User: The target is a putative ent-kaurene synthase from fabids: MFNKVDLSVSSYDTAWVAMVPSPNSEKEPFFPECVNWLLDNQLHDGTWGPPNLHPLLTKDALSSTLACILALKQWSVGEEQINKGLHFIESNLASATDEVQP

The starting nanobody, numbered sequentially along its chain: QVQLVESGGGSVQAGGSLRLSCAASGYTISSYAMAWFRQAPGKGDERVAVINPSGGITNYADSVKGRFTISQDNAKNTVYLQMNSLKPEDTALYYCASQEGMGRTTEVDNWGQGTQVTVSS

Predicted starting complex, target first:
Amino acid sequence: MFNKVDLSVSSYDTAWVAMVPSPNSEKEPFFPECVNWLLDNQLHDGTWGPPNLHPLLTKDALSSTLACILALKQWSVGEEQINKGLHFIESNLASATDEVQP
Amino acid sequence: QVQLVESGGGSVQAGGSLRLSCAASGYTISSYAMAWFRQAPGKGDERVAVINPSGGITNYADSVKGRFTISQDNAKNTVYLQMNSLKPEDTALYYCASQEGMGRTTEVDNWGQGTQVTVSS
């Protein structure tokens, strides 16, 4: 059964594709357009979407944001975007790991 | 010895376009990240665009995304800033710089003198 939510996973996949090094230069991405997409499409909350993040989706947003950060760090670009993403992670990590044990 | 010389500034009405040029001498631009900065009256410096040495990666300030395009021509040793849909708040002294990397905290090696852009409403 097809699920329309499959169309919303592109930032995580884009990040992994962005990490692929060029066969001609290991210091350059094979797909610079994917790196540029990450640089151009960060949301104001520091994630790469979807907008209006519901708190129940925090773990998904943490995973995709971390992948996007790693891709940018791979190529030493996007310091501003990385800092915004890290701020999101720091602000939301407690809620994602807040499992109460007696 | 190392020089960056900007040109292409001027006065334009809102909605107009300008193309700035930054000609480099004394070094090869394809060895550095190249950036455009601007300084408006009463504000600090803002980096509006940066391009990596190979030219494949660009990054823009949020205030100019979709309107400004940085590019380079290695044969002319020149970096460009195409500015479209100009607004009065784009009025500033624009100058280019060379950096060892793409980060904002990366030390700027060289600065140009700048070219004035004035956008009237």

All structures and outcomes here are computed, not measured.

In the first round, how would binding shift with methionine in place of the binder's Gly56 and tyrosine in place of Asn59?

Reply: It would likely weaken sharply. In CDR2, Gly56 makes a backbone hydrogen bond to target Asn36, while Asn59 rests against target Leu39 and hydrogen-bonds to Gln81. The variant has no reliable modelled pose. Either larger side chain could crowd this surface.

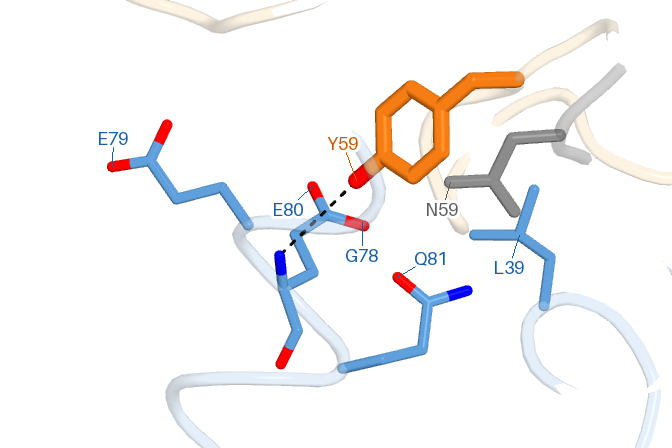
Tyrosine in place of Asn59 near target Leu39 and Gln81, with the old side chain gray, the new one orange and target residues blue. In every panel, a dashed line is a polar contact in that particular model; the text goes by what most predictions agree on, which may be fewer bonds.

User: I'm considering ordering asparagine in place of Ser54. Is it better or worse than the current lead?

Reply: Much worse, by prediction. Ser54 in CDR2 hydrogen-bonds to target Glu28, and no convincing complex emerges with asparagine. The longer amide may not fit where the small hydroxyl does.

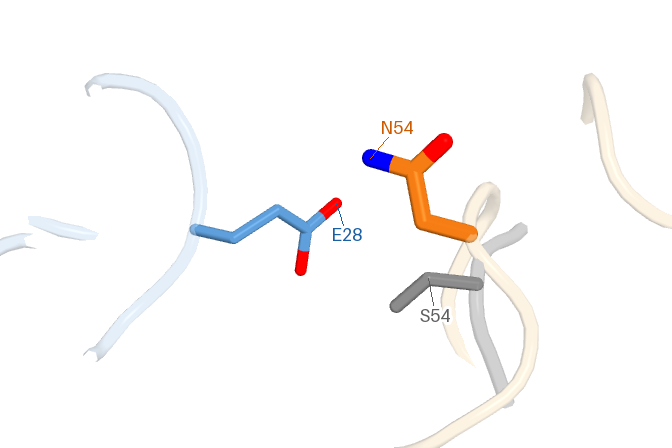
Asparagine in place of Ser54, overlaid on the earlier pose beside target Glu28.

User: Is asparagine in place of Gly103 an improvement?

Reply: Yes, a predicted improvement, and it becomes the current lead. Gly103 in CDR3 only grazes target Glu79. Asparagine lies against that residue and hydrogen-bonds to its backbone, which plausibly outweighs the lost packing between binder Arg104 and target Glu80.

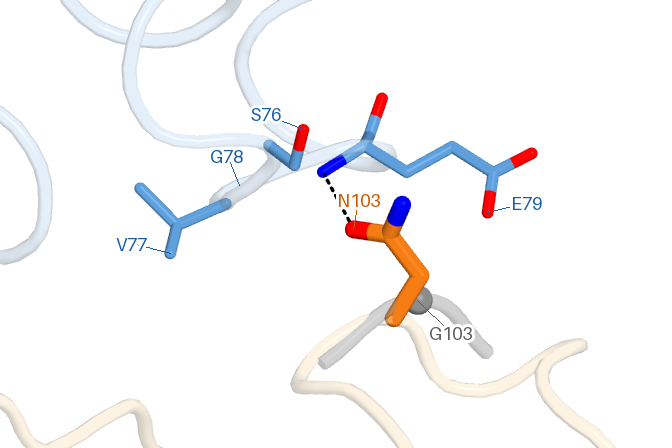
Asparagine in place of Gly103, beside target Ser76 through Glu79.

User: My colleague thinks serine in place of Gly56 with lysine in place of Thr58 binds more poorly. Is that true?

Reply: No, it is predicted to bind more strongly, and both edits carry forward. Both positions keep their backbone hydrogen bonds to target Asn36, and serine adds packing against target Pro32. In CDR3, Asn103 gains a hydrogen bond to the backbone of target Gly78, and Thr105 settles against target Glu79. Neither edit can be credited alone.

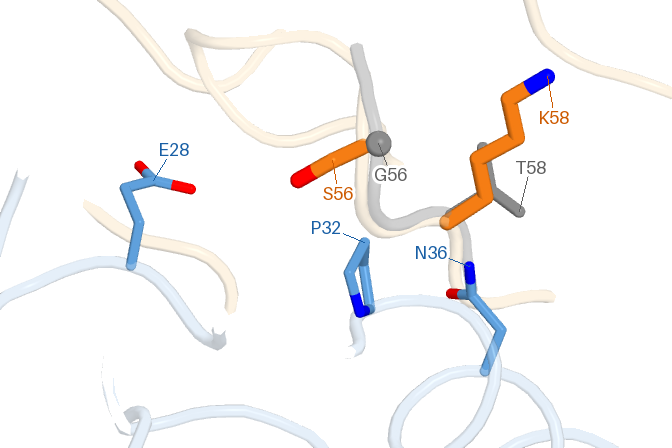
Serine in place of Gly56 and lysine in place of Thr58, near target Glu28, Pro32 and Asn36.

User: Estimate the effect of isoleucine in place of Asn52 with leucine in place of Ile57.

Reply: It likely impairs binding severely. In CDR2, Asn52 only brushes target Glu28, while Ile57 nestles against target Pro29 and Val35. The variant cannot be placed reliably. That hydrophobic patch may prefer isoleucine's shape, or Asn52 may support the loop.

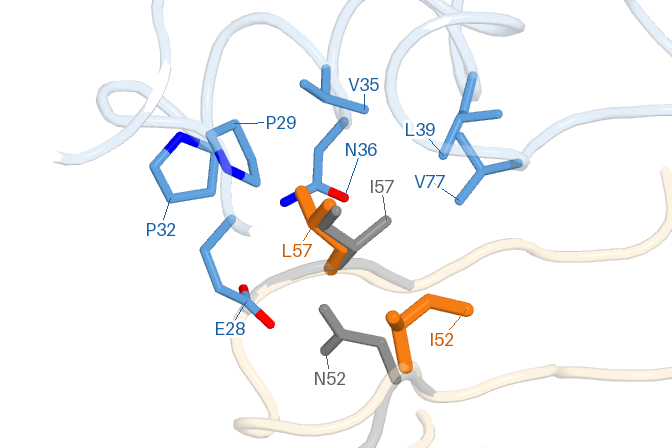
Isoleucine in place of Asn52 and leucine in place of Ile57, overlaid on the earlier pose near target Glu28, Pro29 and Val35.

User: Is proline in place of Asn52 with threonine in place of Ser56 neutral?

Reply: No, it is predicted to be very detrimental, leaving no dependable pose. Asn52 has little target contact to lose, but proline could distort CDR2. Threonine's extra methyl could also crowd the spot where Ser56 meets target Pro32 and Asn36.

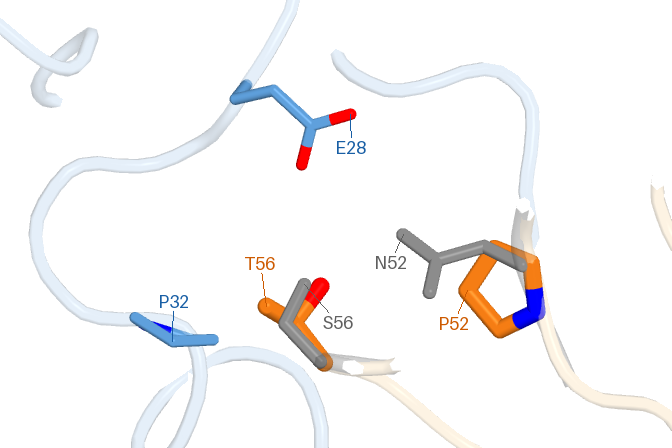
Proline in place of Asn52 and threonine in place of Ser56, overlaid on the earlier pose near target Glu28 and Pro32.

User: How would binding shift with serine in place of Thr105 and aspartate in place of Thr106?

Reply: It would probably strengthen, and both CDR3 edits join the current lead. Thr105 touches and hydrogen-bonds to target Glu79. Serine keeps a side-chain hydrogen bond and trades the packing for a backbone one, perhaps because the smaller residue lets the loop approach. Position 106 makes no lasting contact before or after, though an indirect contribution is possible.

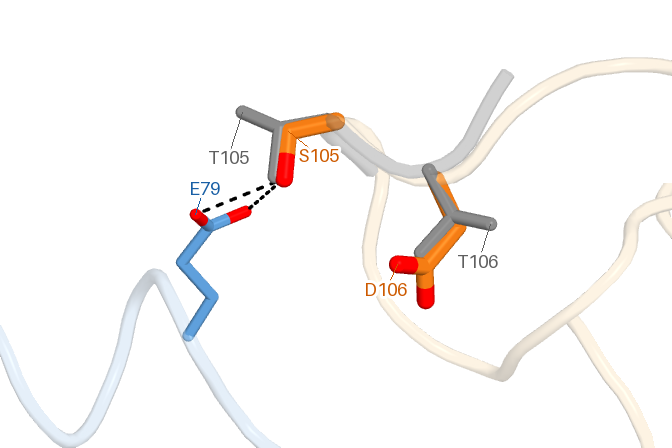
Serine in place of Thr105 and aspartate in place of Thr106, near target Glu79.

User: Should I order asparagine in place of Ile57 with leucine in place of Asn59?

Reply: No, predicted binding drops steeply, and the pose becomes uncertain. Asparagine would put a polar amide against the target's hydrophobic Pro29 and Val35, while leucine's side chain cannot hydrogen-bond to target Gln81. Either mismatch could be responsible.

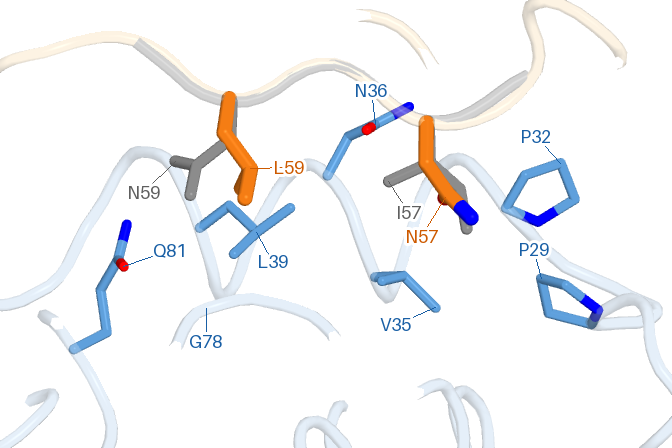
Asparagine in place of Ile57 and leucine in place of Asn59, overlaid on the earlier pose near target Pro29, Val35 and Gln81.

User: Does asparagine in place of Lys58 with histidine in place of Arg104 improve on the current lead?

Reply: No, it is modelled as a large step backward, with no trustworthy pose. Lys58 bonds to target Asn36 through its backbone, and Arg104 hardly reaches target Glu79, so the contacts explain little. Losing positive charge near an acidic surface may matter.

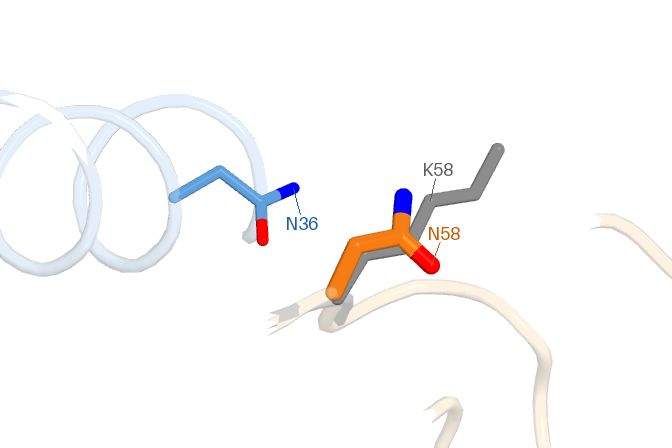
Asparagine in place of Lys58, overlaid on the earlier pose beside target Asn36.

User: My colleague expects poorer binding from methionine in place of Ile57 with serine in place of Asn103. Do you agree?

Reply: Yes, predicted binding is far weaker, without a settled pose. In the current lead, Asn103 hydrogen-bonds to the target backbone at Ser76, Gly78 and Glu79, and lies against Val77 and Glu79. Serine may be too short for that network, and flexible methionine may fit target Pro29 and Val35 less snugly.

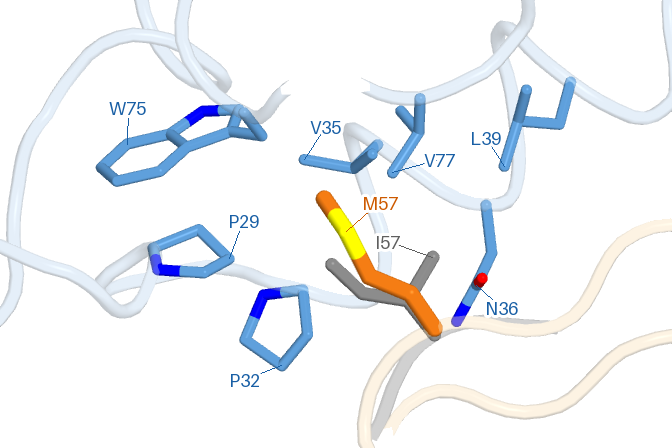
Methionine in place of Ile57, overlaid on the earlier pose near target Pro29 and Val35.

User: What is your estimate for valine in place of Ser56 with aspartate in place of Asn103?

Reply: It likely impairs binding greatly, and no credible complex emerges. Ser56 by now also hydrogen-bonds to target Glu28, which valine's side chain cannot do. Aspartate lacks asparagine's hydrogen-bond donor and would bring negative charge beside target Glu79. Either could explain the loss.

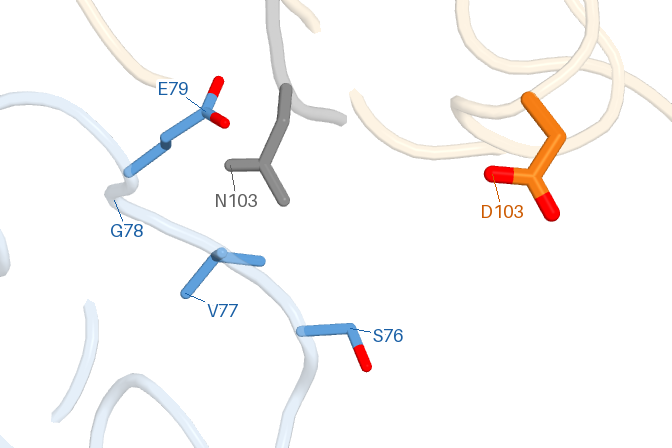
Aspartate in place of Asn103, overlaid on the earlier pose beside target Ser76 through Glu79.

User: Is aspartate in place of Ser54 neutral?

Reply: No, it is expected to be highly detrimental, with no reliable pose. Target Glu28, serine's hydrogen-bond partner, could repel aspartate. But uncharged asparagine also fares badly here, so size or geometry is the likelier shared cause.

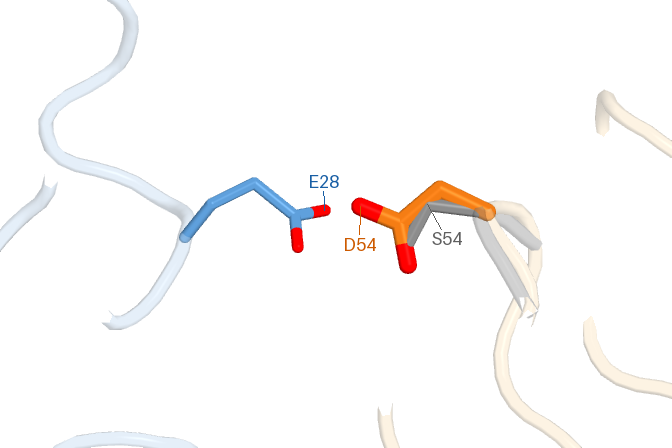
Aspartate in place of Ser54, overlaid on the earlier pose beside target Glu28.

User: How would binding respond to histidine in place of Asn59 and tyrosine in place of Arg104?

Reply: It would likely weaken greatly. Histidine preserves the contacts with target Leu39 and Gln81, while tyrosine loses arginine's faint touch on target Glu79. Elsewhere, binder Lys65 loses its hydrogen bond to target Leu39, binder Asn103 its packing against target Val77, and binder Ser105 its backbone bond to target Glu79. This suggests a wider shift across the interface.

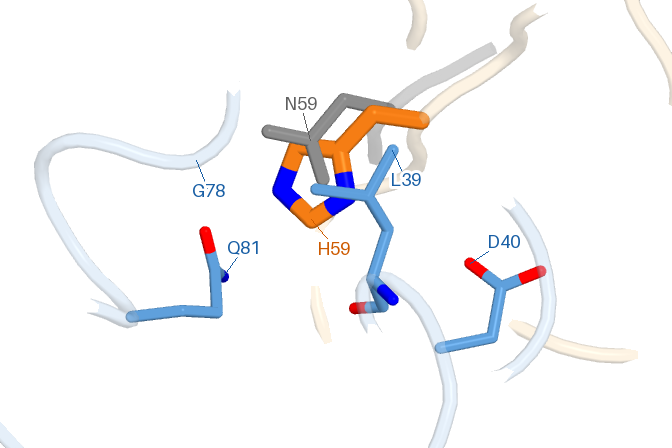
Histidine in place of Asn59, near target Leu39 and Gln81.

User: If I order serine in place of Asn52 with threonine in place of Lys58, do I get better or worse binding?

Reply: Far worse, by prediction, and the pose is unresolved. The contacts don't explain it: Asn52 only skims target Glu28, and Thr58 makes the backbone bond to target Asn36 in the starting design, just as lysine does now.

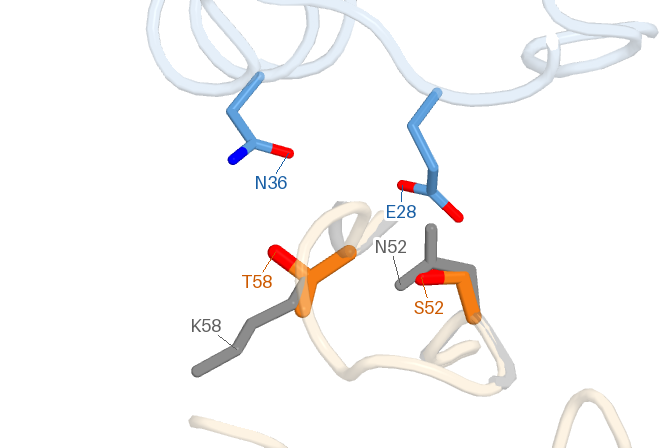
Serine in place of Asn52 and threonine in place of Lys58, overlaid on the earlier pose near target Glu28 and Asn36.

User: Is lysine in place of Arg104 an improvement?

Reply: No, this round is a large predicted setback. Arginine grazes target Glu79, and lysine grazes Glu79 and Glu80, so contacts don't account for it. Both are positive, suggesting that charge alone is not enough here.

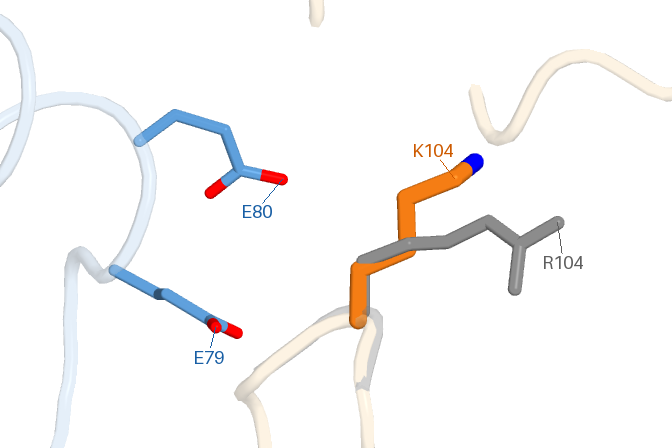
Lysine in place of Arg104, near target Glu79 and Glu80.

User: My colleague suspects that leucine in place of Asn59 with proline in place of Ser105 weakens binding. Is that so?

Reply: Yes, modelled binding falls sharply, with no clear pose. Leucine lacks the amide that bonds to target Gln81. Proline has neither serine's hydroxyl nor its backbone NH, so both bonds to target Glu79 are probably forfeited.

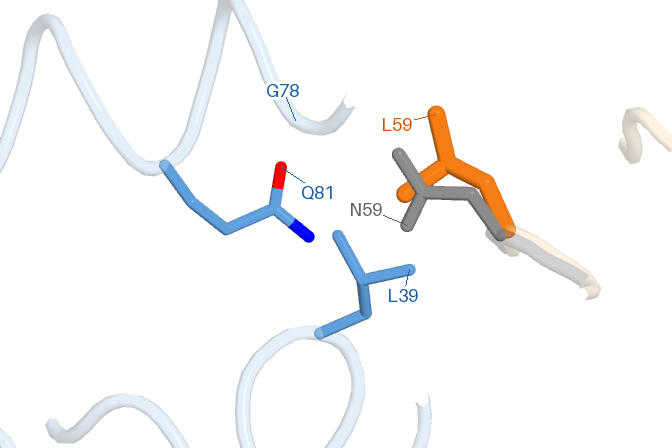
Leucine in place of Asn59, overlaid on the earlier pose near target Leu39 and Gln81.

User: Estimate the effect of glutamate in place of Met102 with lysine in place of Asn103.

Reply: It likely impairs binding heavily, leaving the binder's placement uncertain. Both original CDR3 residues rest against target Val77. Charged glutamate may suit that hydrophobic contact poorly, and lysine may overshoot the target backbone that asparagine bonds to.

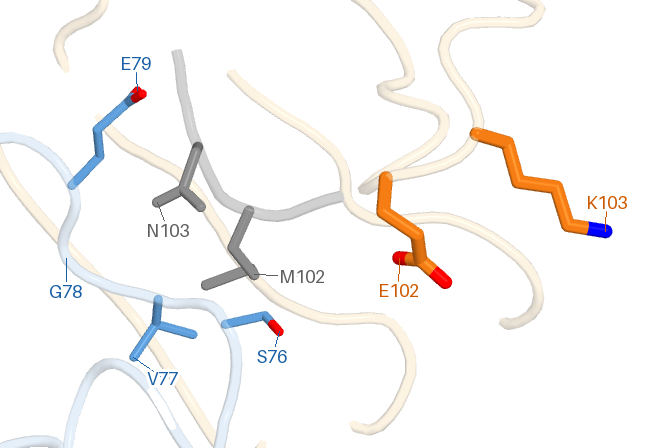
Glutamate in place of Met102 and lysine in place of Asn103, overlaid on the earlier pose beside target Ser76 through Glu79.

User: Which design is best overall?

Reply: The current lead, carrying Ser56, Lys58, Asn103, Ser105 and Asp106, is predicted to bind far better than the start: QVQLVESGGGSVQAGGSLRLSCAASGYTISSYAMAWFRQAPGKGDERVAVINPSGSIKNYADSVKGRFTISQDNAKNTVYLQMNSLKPEDTALYYCASQEGMNRSDEVDNWGQGTQVTVSS

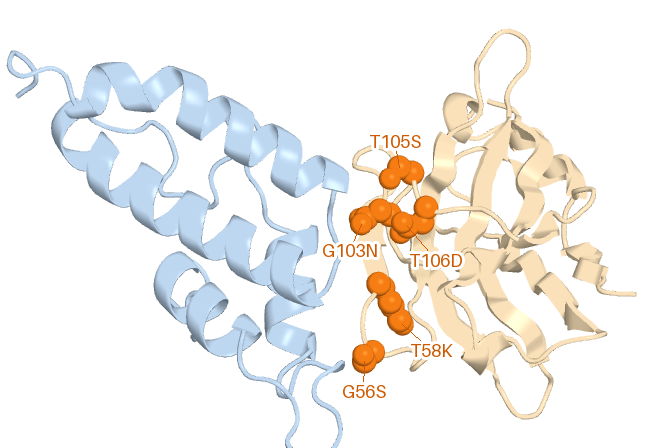
The final complex, with the target pale blue, the binder pale orange and side chains that differ from the start as orange spheres.

User: What does this target want from a binder?

Reply: In CDR2, the predictions favor small hydroxyls at 54 and 56 for target Glu28, isoleucine at 57 for target Pro29 and Val35, backbone bonds from 56 and 58 to target Asn36, and a hydrogen-bonding side chain at 59 for target Gln81. From the framework, Asp62 forms a salt bridge with target Lys84, and Lys65 meets target Leu39 and Asp40.

In CDR3, they favor hydrophobic Met102 against target Val77, Asn103's neutral amide along the neighboring target backbone, and Ser105 at target Glu79. Only Asn103's benefit is isolated by a single edit.

They argue against enlarging Ser54 or replacing Arg104, despite the latter's sparse contacts. Less certainly, since these edits come in pairs, they disfavor replacing Asn52 or Ile57, bulk at 56, leucine or tyrosine at 59, charge at 102 or 103, and proline at 105.